# Engineering an antibody Fv against ribosome-binding factor A

The target was ribosome-binding factor A from Bradyrhizobium sp.

Target sequence: MPRHHQRGSAASGGSQRQLRVAETVRHAVADILSQGSAHDPDLEGHIITVPEVRMSPDLKLATIYIMPLGGRDTDVVLAALERNKKFLRGEVARRVNLKFAPDIRFRVDERFDEAERIEKLLRTPAVQRDLNSDLEES

Starting Fv: VH: QVQLVQSGAEVKKPGASVKVSCKASGYTFTDHAINWVRQAPGQGLEWMGEILLTRGTTYYDEKFQGRVTMTRDTSISTAYMELSRLRSDDTAVYYCARAKNNSHHPFAYWGQGTTVTVSS VL: DIQMTQSPSFLSASVGDRVTITCRASQSIGTLLAWYQQKPEKAPKRLIYKASNLQSGVPSRFSGSGSGTEFTLTISSLQPEDFATYYCQQSYSDPATFGQGTKLEIK

Here is the predicted structure of the unmutated complex.
């Protein structure tokens, strides 16, 4: 069994801490979304996975990559995540051991091929059909 | 009619600092991040960093970490970029730019640019 | 960081020609790529977002295509006002990186 985490450089340990905090944030957000804890119809009506989180080097910003069911309604889901941002930051703060909760932002994860997207979606607790796409860039 | 209006040209000596302003209008200032991009004479575009305006959270390119500070004043819808310990190779046009829908999309709106010249 | 590599670095063509500029990402960025046009002493102007979506007000002779790591900008019938430098940019991950640019010279 190969070791899963690449030894980041031994530099200062900052990149190792970024990876550990990122995984804690990823797990927290994934749990909150799967359990419907935000109580938002546009989040509860969608199945959203969180494939990755990336932390800024100073740990003050978390970029949370999301993948909604079928790749549709990304604008609706992103808007719902933004309006619940304060709640989500609070939940993240409770789970990470940092002096201040990181600021957060959301992006759609477009790196996975179609087969991987479908497989991830089928693993979620519930399935919901995508809604219409946006009229603008978002 | 989104507009980003930047402060005027600056001439600085090596070792000094420069602070460029970017006043936004035509939208709700805090809804969108401001990015800073520079372009040295005859060169391409170089992203410097961004500031998320609700909380003032920043993310800088590693090249500028420790020399750049991005701030904002939400009461006057103005973002700032300060670059310290200037060198001659910091001579460039500095742009502020905004994505149409925050962080996810590339820069639809650009300021007019601010020329900063660093010379002995 | 995601590296963006444009080719060619400069291109000379006649009015009416079909012109193609390519951009390669060092890793997949899905469709989160934009194309910009920059004329001398002007700020960049966005032409294309999300790889293939034409910005409102941009002439239909401009089109974009690609996904993953390989992208193209096409000008189907070159016009005199298309003299400019063209940049691609990925917006998938930080830092948002630009290609090196392609300088297009007319005639």
């Amino acid at each position: 069994m190969p070791r899963h985490h690449q030894r980041g450089s031994a530099a200062s340990g900052g990149s190792q801490r970024q990876l550990r905090v990122a995984e804690t944030v990823r797990h927290a957000v994934a749990d909150i979304l799967s359990q419907g804890s935000a109580h938002d119809p546009d989040l509860e009506g969608h199945i959203i996975t969180v494939p990755e989180v990336r932390m800024s080097p100073d740990l003050k910003l978390a970029t949370i990559y999301i993948m909604p069911l079928g790749g549709r309604d990304t604008d609706v889901v992103l808007a719902a995540l933004e309006r619940n941002k304060k709640f989500l930051r609070g939940e993240v703060a409770r789970r990470v051991n940092l002096k201040f909760a990181p600021d957060i932002r959301f992006r759609v994860d477009e790196r996975f091929d179609e087969a991987e997207r479908i497989e991830k979606l089928l693993r979620t607790p519930a399935v919901q059909r995508d809604l219409n796409s946006d009229l603008e860039e978002s | 009619q989104v507009q980003l209006v930047q402060s005027g040209a600056e001439v600085k000596k090596p070792g000094a600092s420069v602070k460029v302003s970017c006043k936004a209008s035509g939208y709700t200032f805090t809804d969108h991040a401001i990015n800073w991009v520079r372009q040295a004479p005859g060169q391409g575009l170089e992203w410097m960093g961004e500031i998320l305006l609700t909380r003032g959270t920043t993310y800088y390119d590693e090249k500028f970490q420790g020399r750049v500070t991005m701030t904002r004043d939400t009461s006057i819808s103005t973002a700032y970029m300060e670059l310290s310990r200037l060198r001659s190779d910091d001579t460039a046009v500095y742009y502020c730019a905004r994505a149409k829908n925050n962080s996810h999309h590339p820069f639809a709106y650009w300021g007019q640019g601010t020329t900063v010249t660093v010379s002995s | 960081d995601i590296q963006m590599t444009q080719s060619p670095s400069f291109l000379s063509a006649s009015v009416g020609d079909r012109v193609t500029i390519t951009c390669r990402a060092s890793q997949s960025i899905g469709t989160l790529l934009a194309w910009y046009q920059q004329k001398p002493e002007k700020a960049p102007k966005r032409l294309i977002y999300k790889a293939s979506n034409l910005q409102s007000g941009v002439p239909s002779r401009f089109s974009g295509s690609g996904s993953g790591t390989e992208f193209t900008l096409t000008i189907s019938s070159l016009q005199p006002e298309d003299f400019a430098t063209y940049y691609c940019q990925q917006s998938y991950s930080d830092p948002a990186t630009f290609g090196q640019g392609t300088k297009l010279e007319i005639k």

All structures and outcomes below came from computational prediction, and none was measured.

## Candidate 1: H:T57K, H:S103D, L:L32H

Three swaps came together (H: and L: mark the sequentially numbered heavy and light chains; target residues have no prefix). H:Thr57 had lain against Lys60 and Leu61 and hydrogen-bonded to Asp103, H:Ser103 had grazed Arg105 and Arg107, and L:Leu32 had rested on Glu110.

With these swaps in place, predicted engagement was far worse than for the starting baseline. No reliable binding mode emerged, and no single swap could be blamed.

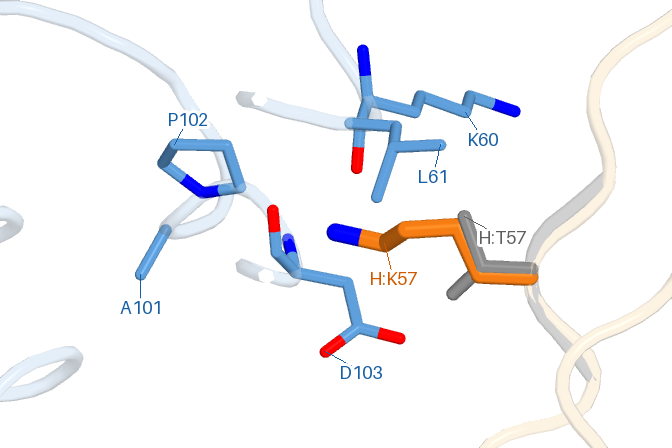
H:T57K overlaid on the earlier pose near Lys60, Leu61 and Asp103, with the old side chain gray, the new one orange and target residues blue. In every panel, a dashed line is a polar contact in that particular model; the discussion ignores those that don't recur across predictions.

## Candidate 2: H:H32Y

H:His32, in CDR-H1, had made no lasting target contact. The swap seemed to hurt predicted binding.

The tyrosine only brushed Ser138, while L:Leu32 left Glu110 and L:Tyr92 lost its backbone hydrogen bond to Arg107. The cost was probably indirect.

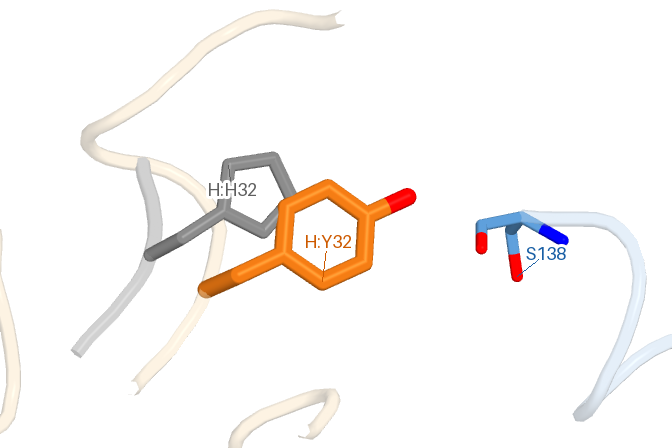
H:H32Y beside Ser138.

## Candidate 3: L:D94L

L:Asp94, in CDR-L3, had formed salt bridges with Arg105 and Arg107. Once the binder took on leucine, its engagement was expected to be severely impaired.

The complex could not be modelled with confidence. Leucine cannot pair with arginine, so losing the negative charge was the likely cause.

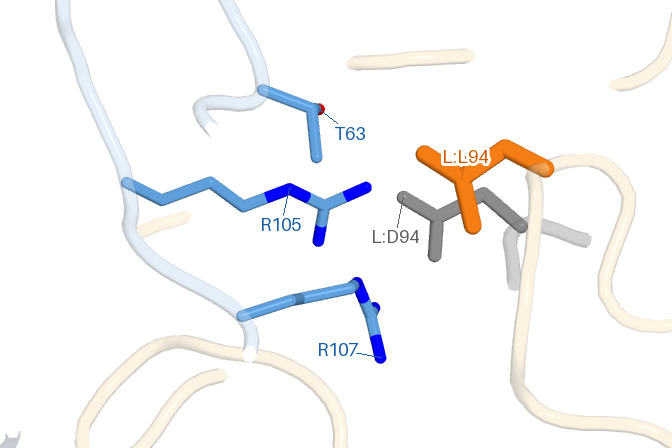
L:D94L near Thr63, Arg105 and Arg107.

## Candidate 4: L:D94E

The same aspartate, partner to Arg105 and Arg107, was lengthened by one methylene. With L:D94E, the modelled binder appeared to bind more tightly, and it became the baseline.

Glutamate kept both salt bridges as the pose shifted, although L:Tyr92 lost its backbone hydrogen bond to Arg107. The longer reach may have allowed better charge pairing.

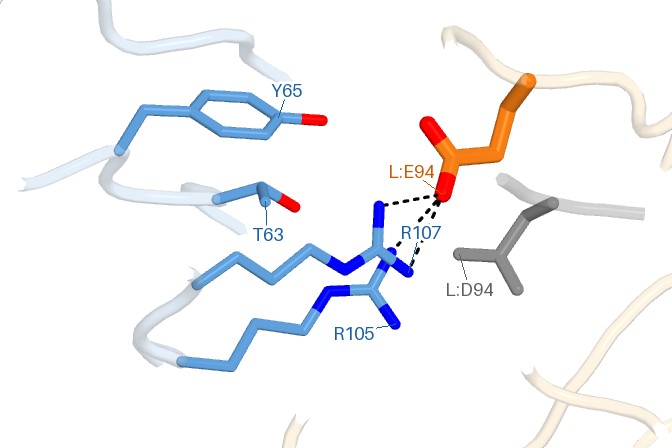
L:D94E near Tyr65, Arg105 and Arg107.

## Candidate 5: H:N102H, L:T31D

H:Asn102, in CDR-H3, had skimmed Phe106, and L:Thr31, in CDR-L1, had lacked a steady partner. This binder was a far weaker predicted hit than the baseline.

Its placement on the target was uncertain, and the sparse original contacts did not explain the loss.

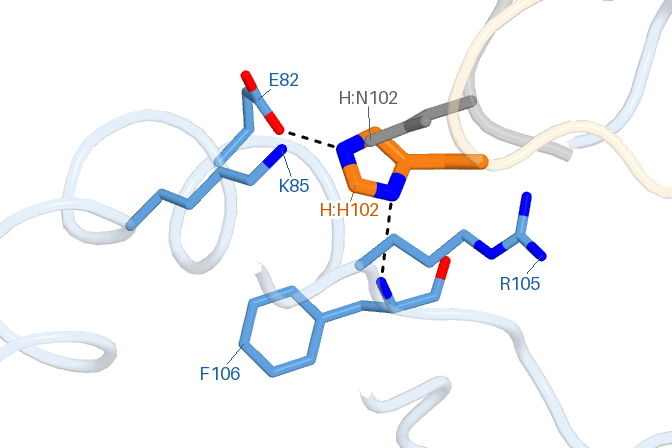
H:N102H near Glu82, Lys85 and Phe106.

## Candidate 6: H:R55K, L:Y49R

H:Arg55, in CDR-H2, had lain against Asp103 and the like-charged Arg89. Framework residue L:Tyr49 had no stable contact in the baseline. With both swaps in place, the target was predicted to be engaged less well.

Lysine kept the same neighbours, and L:Arg49 found none, so the contacts left the decline unexplained.

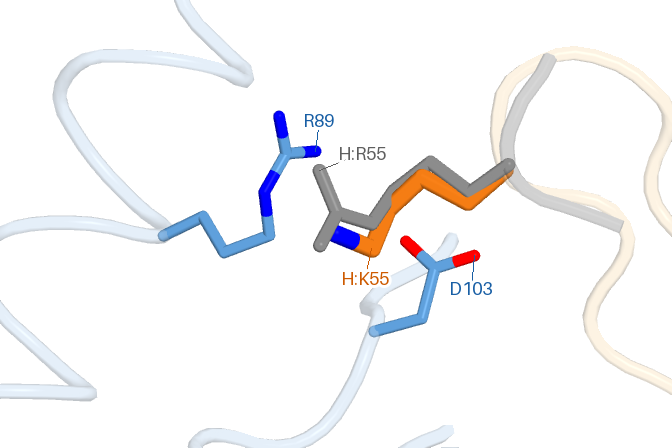
H:R55K beside Arg89 and Asp103.

## Candidate 7: H:L52F

H:Leu52, in CDR-H2, had nestled against Leu61 and Arg105. The swap seemed to hurt predicted binding badly.

Phenylalanine met the same residues, but the pose moved. L:Thr31 gained a hydrogen bond to Glu110, while H:Arg55 parted from Asp103 and H:His104 from Tyr65. The ring was probably too bulky for this spot.

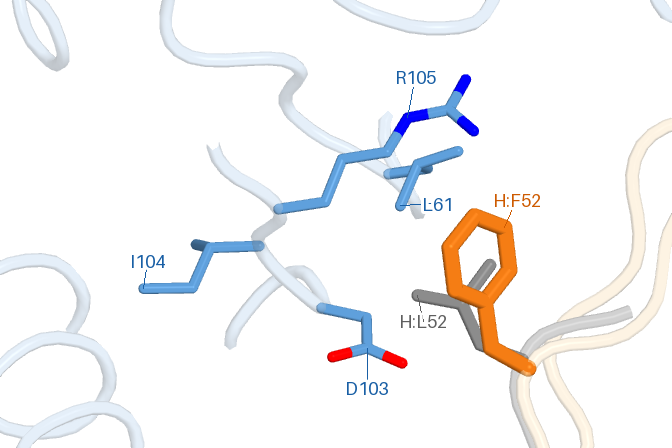
H:L52F near Leu61, Asp103 and Arg105.

## Candidate 8: H:A33D, L:G30Y, L:S91Y

H:Ala33 in CDR-H1 and L:Ser91 in CDR-L3 had lacked steady contacts, and L:Gly30 in CDR-L1 had just reached Arg111. When the binder took on all three swaps, its predicted engagement was enhanced, making it the baseline.

H:Asp33 formed a salt bridge with Arg105, L:Tyr30 settled against Arg111 and Phe112, and L:Tyr91 found no partner. In the shifted pose, L:Lys50 lost a salt bridge with Glu110 and approached the like-charged Arg117. The added charge pairing and aromatic packing plausibly outweighed that cost, though no swap was tested alone.

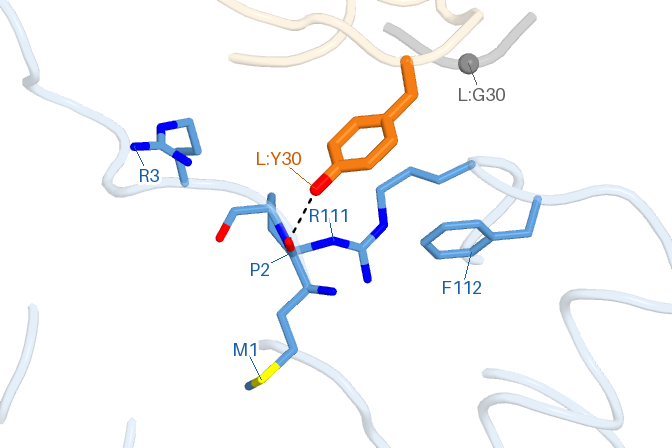
L:G30Y beside Arg111 and Phe112.

## Candidate 9: L:Y30R, L:Y92D

L:Tyr30 had covered Arg111 and Phe112. L:Tyr92, in CDR-L3, had leaned on Arg54 and Arg111, with a backbone hydrogen bond to Arg54. This binder appeared to bind far less tightly in the prediction.

The pose shifted, and L:Asp92 kept only the backbone bond. L:Arg30 paired with Asp109 and still touched Arg111, but brought positive charge near both Arg111 and Arg54. Repulsion and lost aromatic packing may both have contributed.

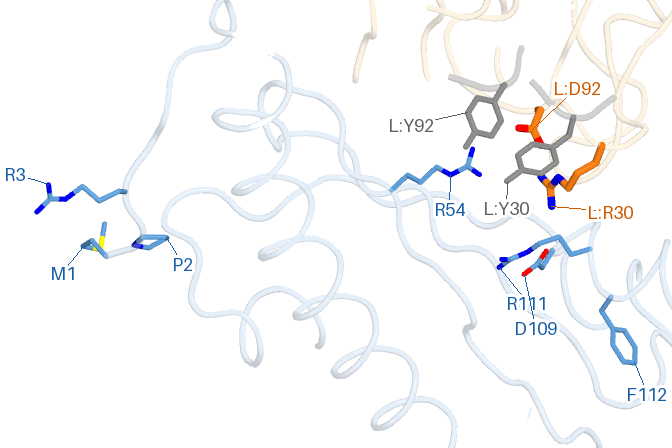
L:Y30R and L:Y92D near Arg54, Asp109, Arg111 and Phe112.

## Candidate 10: H:R55G, L:L32I, L:Y92W

H:Arg55 had contacted Arg89 and Asp103, L:Leu32 had touched Glu110, and L:Tyr92 had met Arg54 and Arg111. The result was a much weaker computed hit than the baseline.

Tryptophan preserved the tyrosine's contacts, isoleucine added Arg111, and a shifted pose let H:His105 hydrogen-bond to Arg107. Glycine lost both of the arginine's partners, making it the likeliest, though unproven, cause.

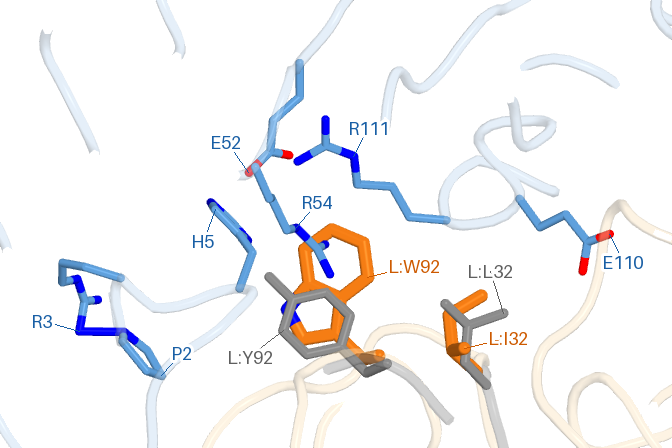
L:Y92W and L:L32I near Arg54, Glu110 and Arg111.

## Candidate 11: H:R55Y, L:K50S

H:Arg55 had rested on Arg89 and Asp103, and L:Lys50, in CDR-L2, had sat near Arg117. With these swaps in place, modelled engagement was far worse than the baseline's.

No dependable pose was found. Any relief of charge repulsion apparently failed to make up for the side chains replaced.

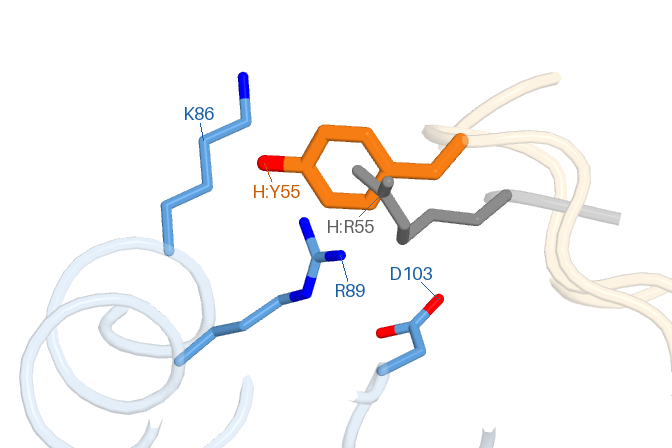
H:R55Y near Lys86, Arg89 and Asp103.

## Candidate 12: H:L52G

This swap removed the leucine side chain lying against Leu61 and Arg105. It seemed to do great harm to predicted binding.

Glycine made no lasting contact, although H:Thr57 gained one with Leu61. Together with the phenylalanine result, this suggested a space suited to a medium-sized hydrophobic residue.

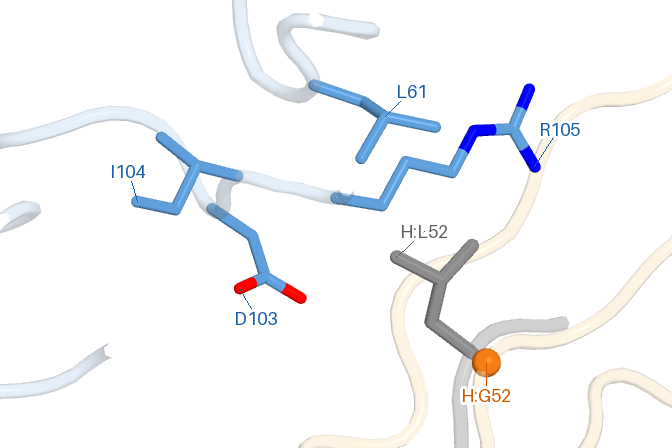
H:L52G near Leu61 and Arg105.

## Candidate 13: H:D33A, H:H104T, L:Y92D

H:Asp33 had paired with Arg105, H:His104 in CDR-H3 had lain on Arg107, and L:Tyr92 had contacted Arg54 and Arg111. When the binder took on these swaps, predicted engagement was roughly preserved, and the baseline stayed.

H:Ala33 and H:Thr104 made no steady contacts. In a shifted pose, L:Asp92 kept the backbone bond to Arg54 and added a salt bridge to it. That bridge, absent in candidate 9, may have offset the losses.

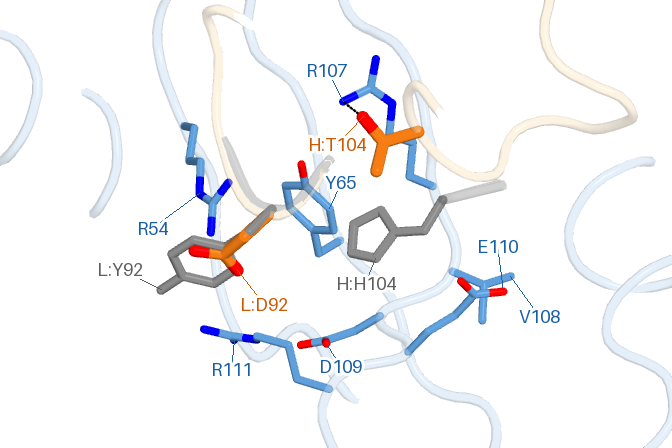
L:Y92D and H:H104T near Arg54, Arg107 and Arg111.

## Candidate 14: H:H104G, L:Y30S

H:His104 had pressed against Arg107, and L:Tyr30 against Arg111 and Phe112. With both swaps, the binder was predicted to bind less tightly.

Glycine merely grazed Arg107, as serine did Arg111 and Glu114. The pose moved, bringing H:Asn102 onto Glu82 and giving H:Ser103 a backbone hydrogen bond to Arg107, but these gains apparently could not replace the packing of the rings.

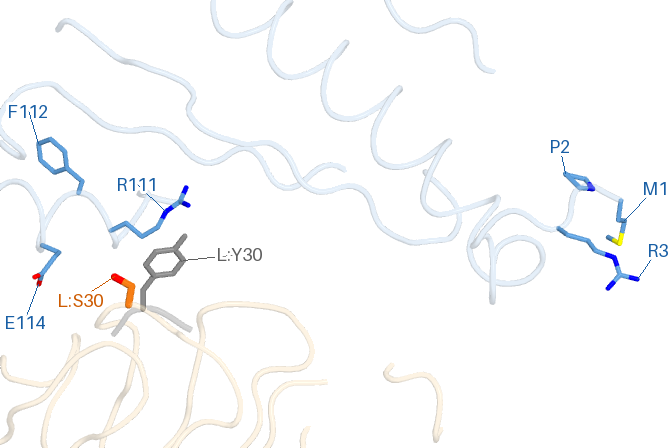
L:Y30S near Arg111, Phe112 and Glu114.

## Candidate 15: H:T54E, H:S103H

H:Thr54, in CDR-H2, had no regular partner, and H:Ser103, in CDR-H3, had rested on Val108. This binder was a stronger predicted hit and became the baseline.

H:His103 fitted against Leu78, Glu82 and Phe106, hydrogen-bonded to Glu82 and made a backbone-to-backbone hydrogen bond with Val108. H:Glu54 only brushed Lys85 and Arg89. Elsewhere, H:Arg55 gained a salt bridge with Asp103, and H:His105 met Arg107. The histidine's contacts offered a plausible explanation, but the two swaps were never separated.

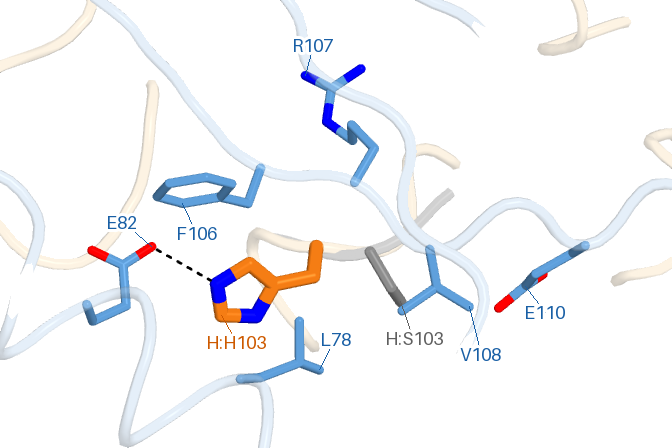
H:S103H near Leu78, Glu82, Phe106 and Val108.

## The final design and what the target wants

Candidate 15 was the best overall, with predicted binding far better than the start. It carried H:A33D, H:T54E, H:S103H, L:G30Y, L:S91Y and L:D94E.

Final Fv: VH: QVQLVQSGAEVKKPGASVKVSCKASGYTFTDHDINWVRQAPGQGLEWMGEILLERGTTYYDEKFQGRVTMTRDTSISTAYMELSRLRSDDTAVYYCARAKNNHHHPFAYWGQGTTVTVSS VL: DIQMTQSPSFLSASVGDRVTITCRASQSIYTLLAWYQQKPEKAPKRLIYKASNLQSGVPSRFSGSGSGTEFTLTISSLQPEDFATYYCQQYYSEPATFGQGTKLEIK

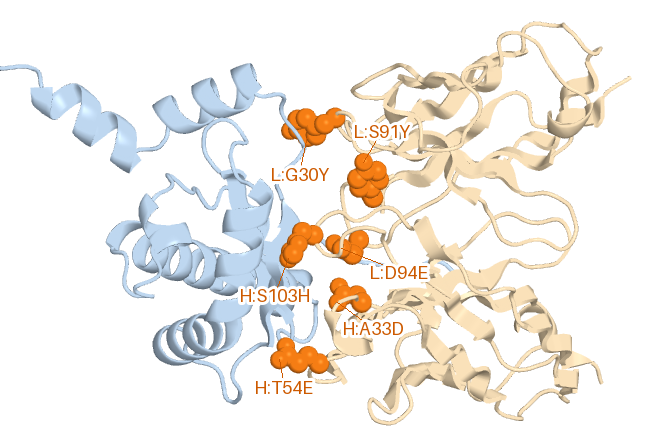
The final complex, with the target pale blue, the binder pale orange and the changed side chains as orange spheres.

The predictions favored an acidic cluster facing Arg105 and Arg107. In the confidently modelled final interface, H:Asp33, H:Glu50 and L:Glu94 each paired with both arginines. Glutamate at L:94 had the clearest support, whereas H:Asp33 was dispensable in one combination.

Around this cluster, they favored well-fitted packing: leucine at H:52 against Leu61 and Arg105, and tyrosine at L:30 against Arg111 and Phe112, with the untested H:Tyr59 covering Ser56, Pro57 and Leu61. The preferred design also held Asp103 through H:Arg55 and H:Thr57, reached Glu82 and Phe106 through H:His103, and kept a backbone hydrogen bond from L:92 to Arg54.

Single swaps argued against leucine at L:94, a bulky ring or glycine at H:52, and tyrosine at H:32. Every candidate that replaced H:Arg55 or L:Tyr30 was also predicted to bind less well, although other swaps always accompanied those changes.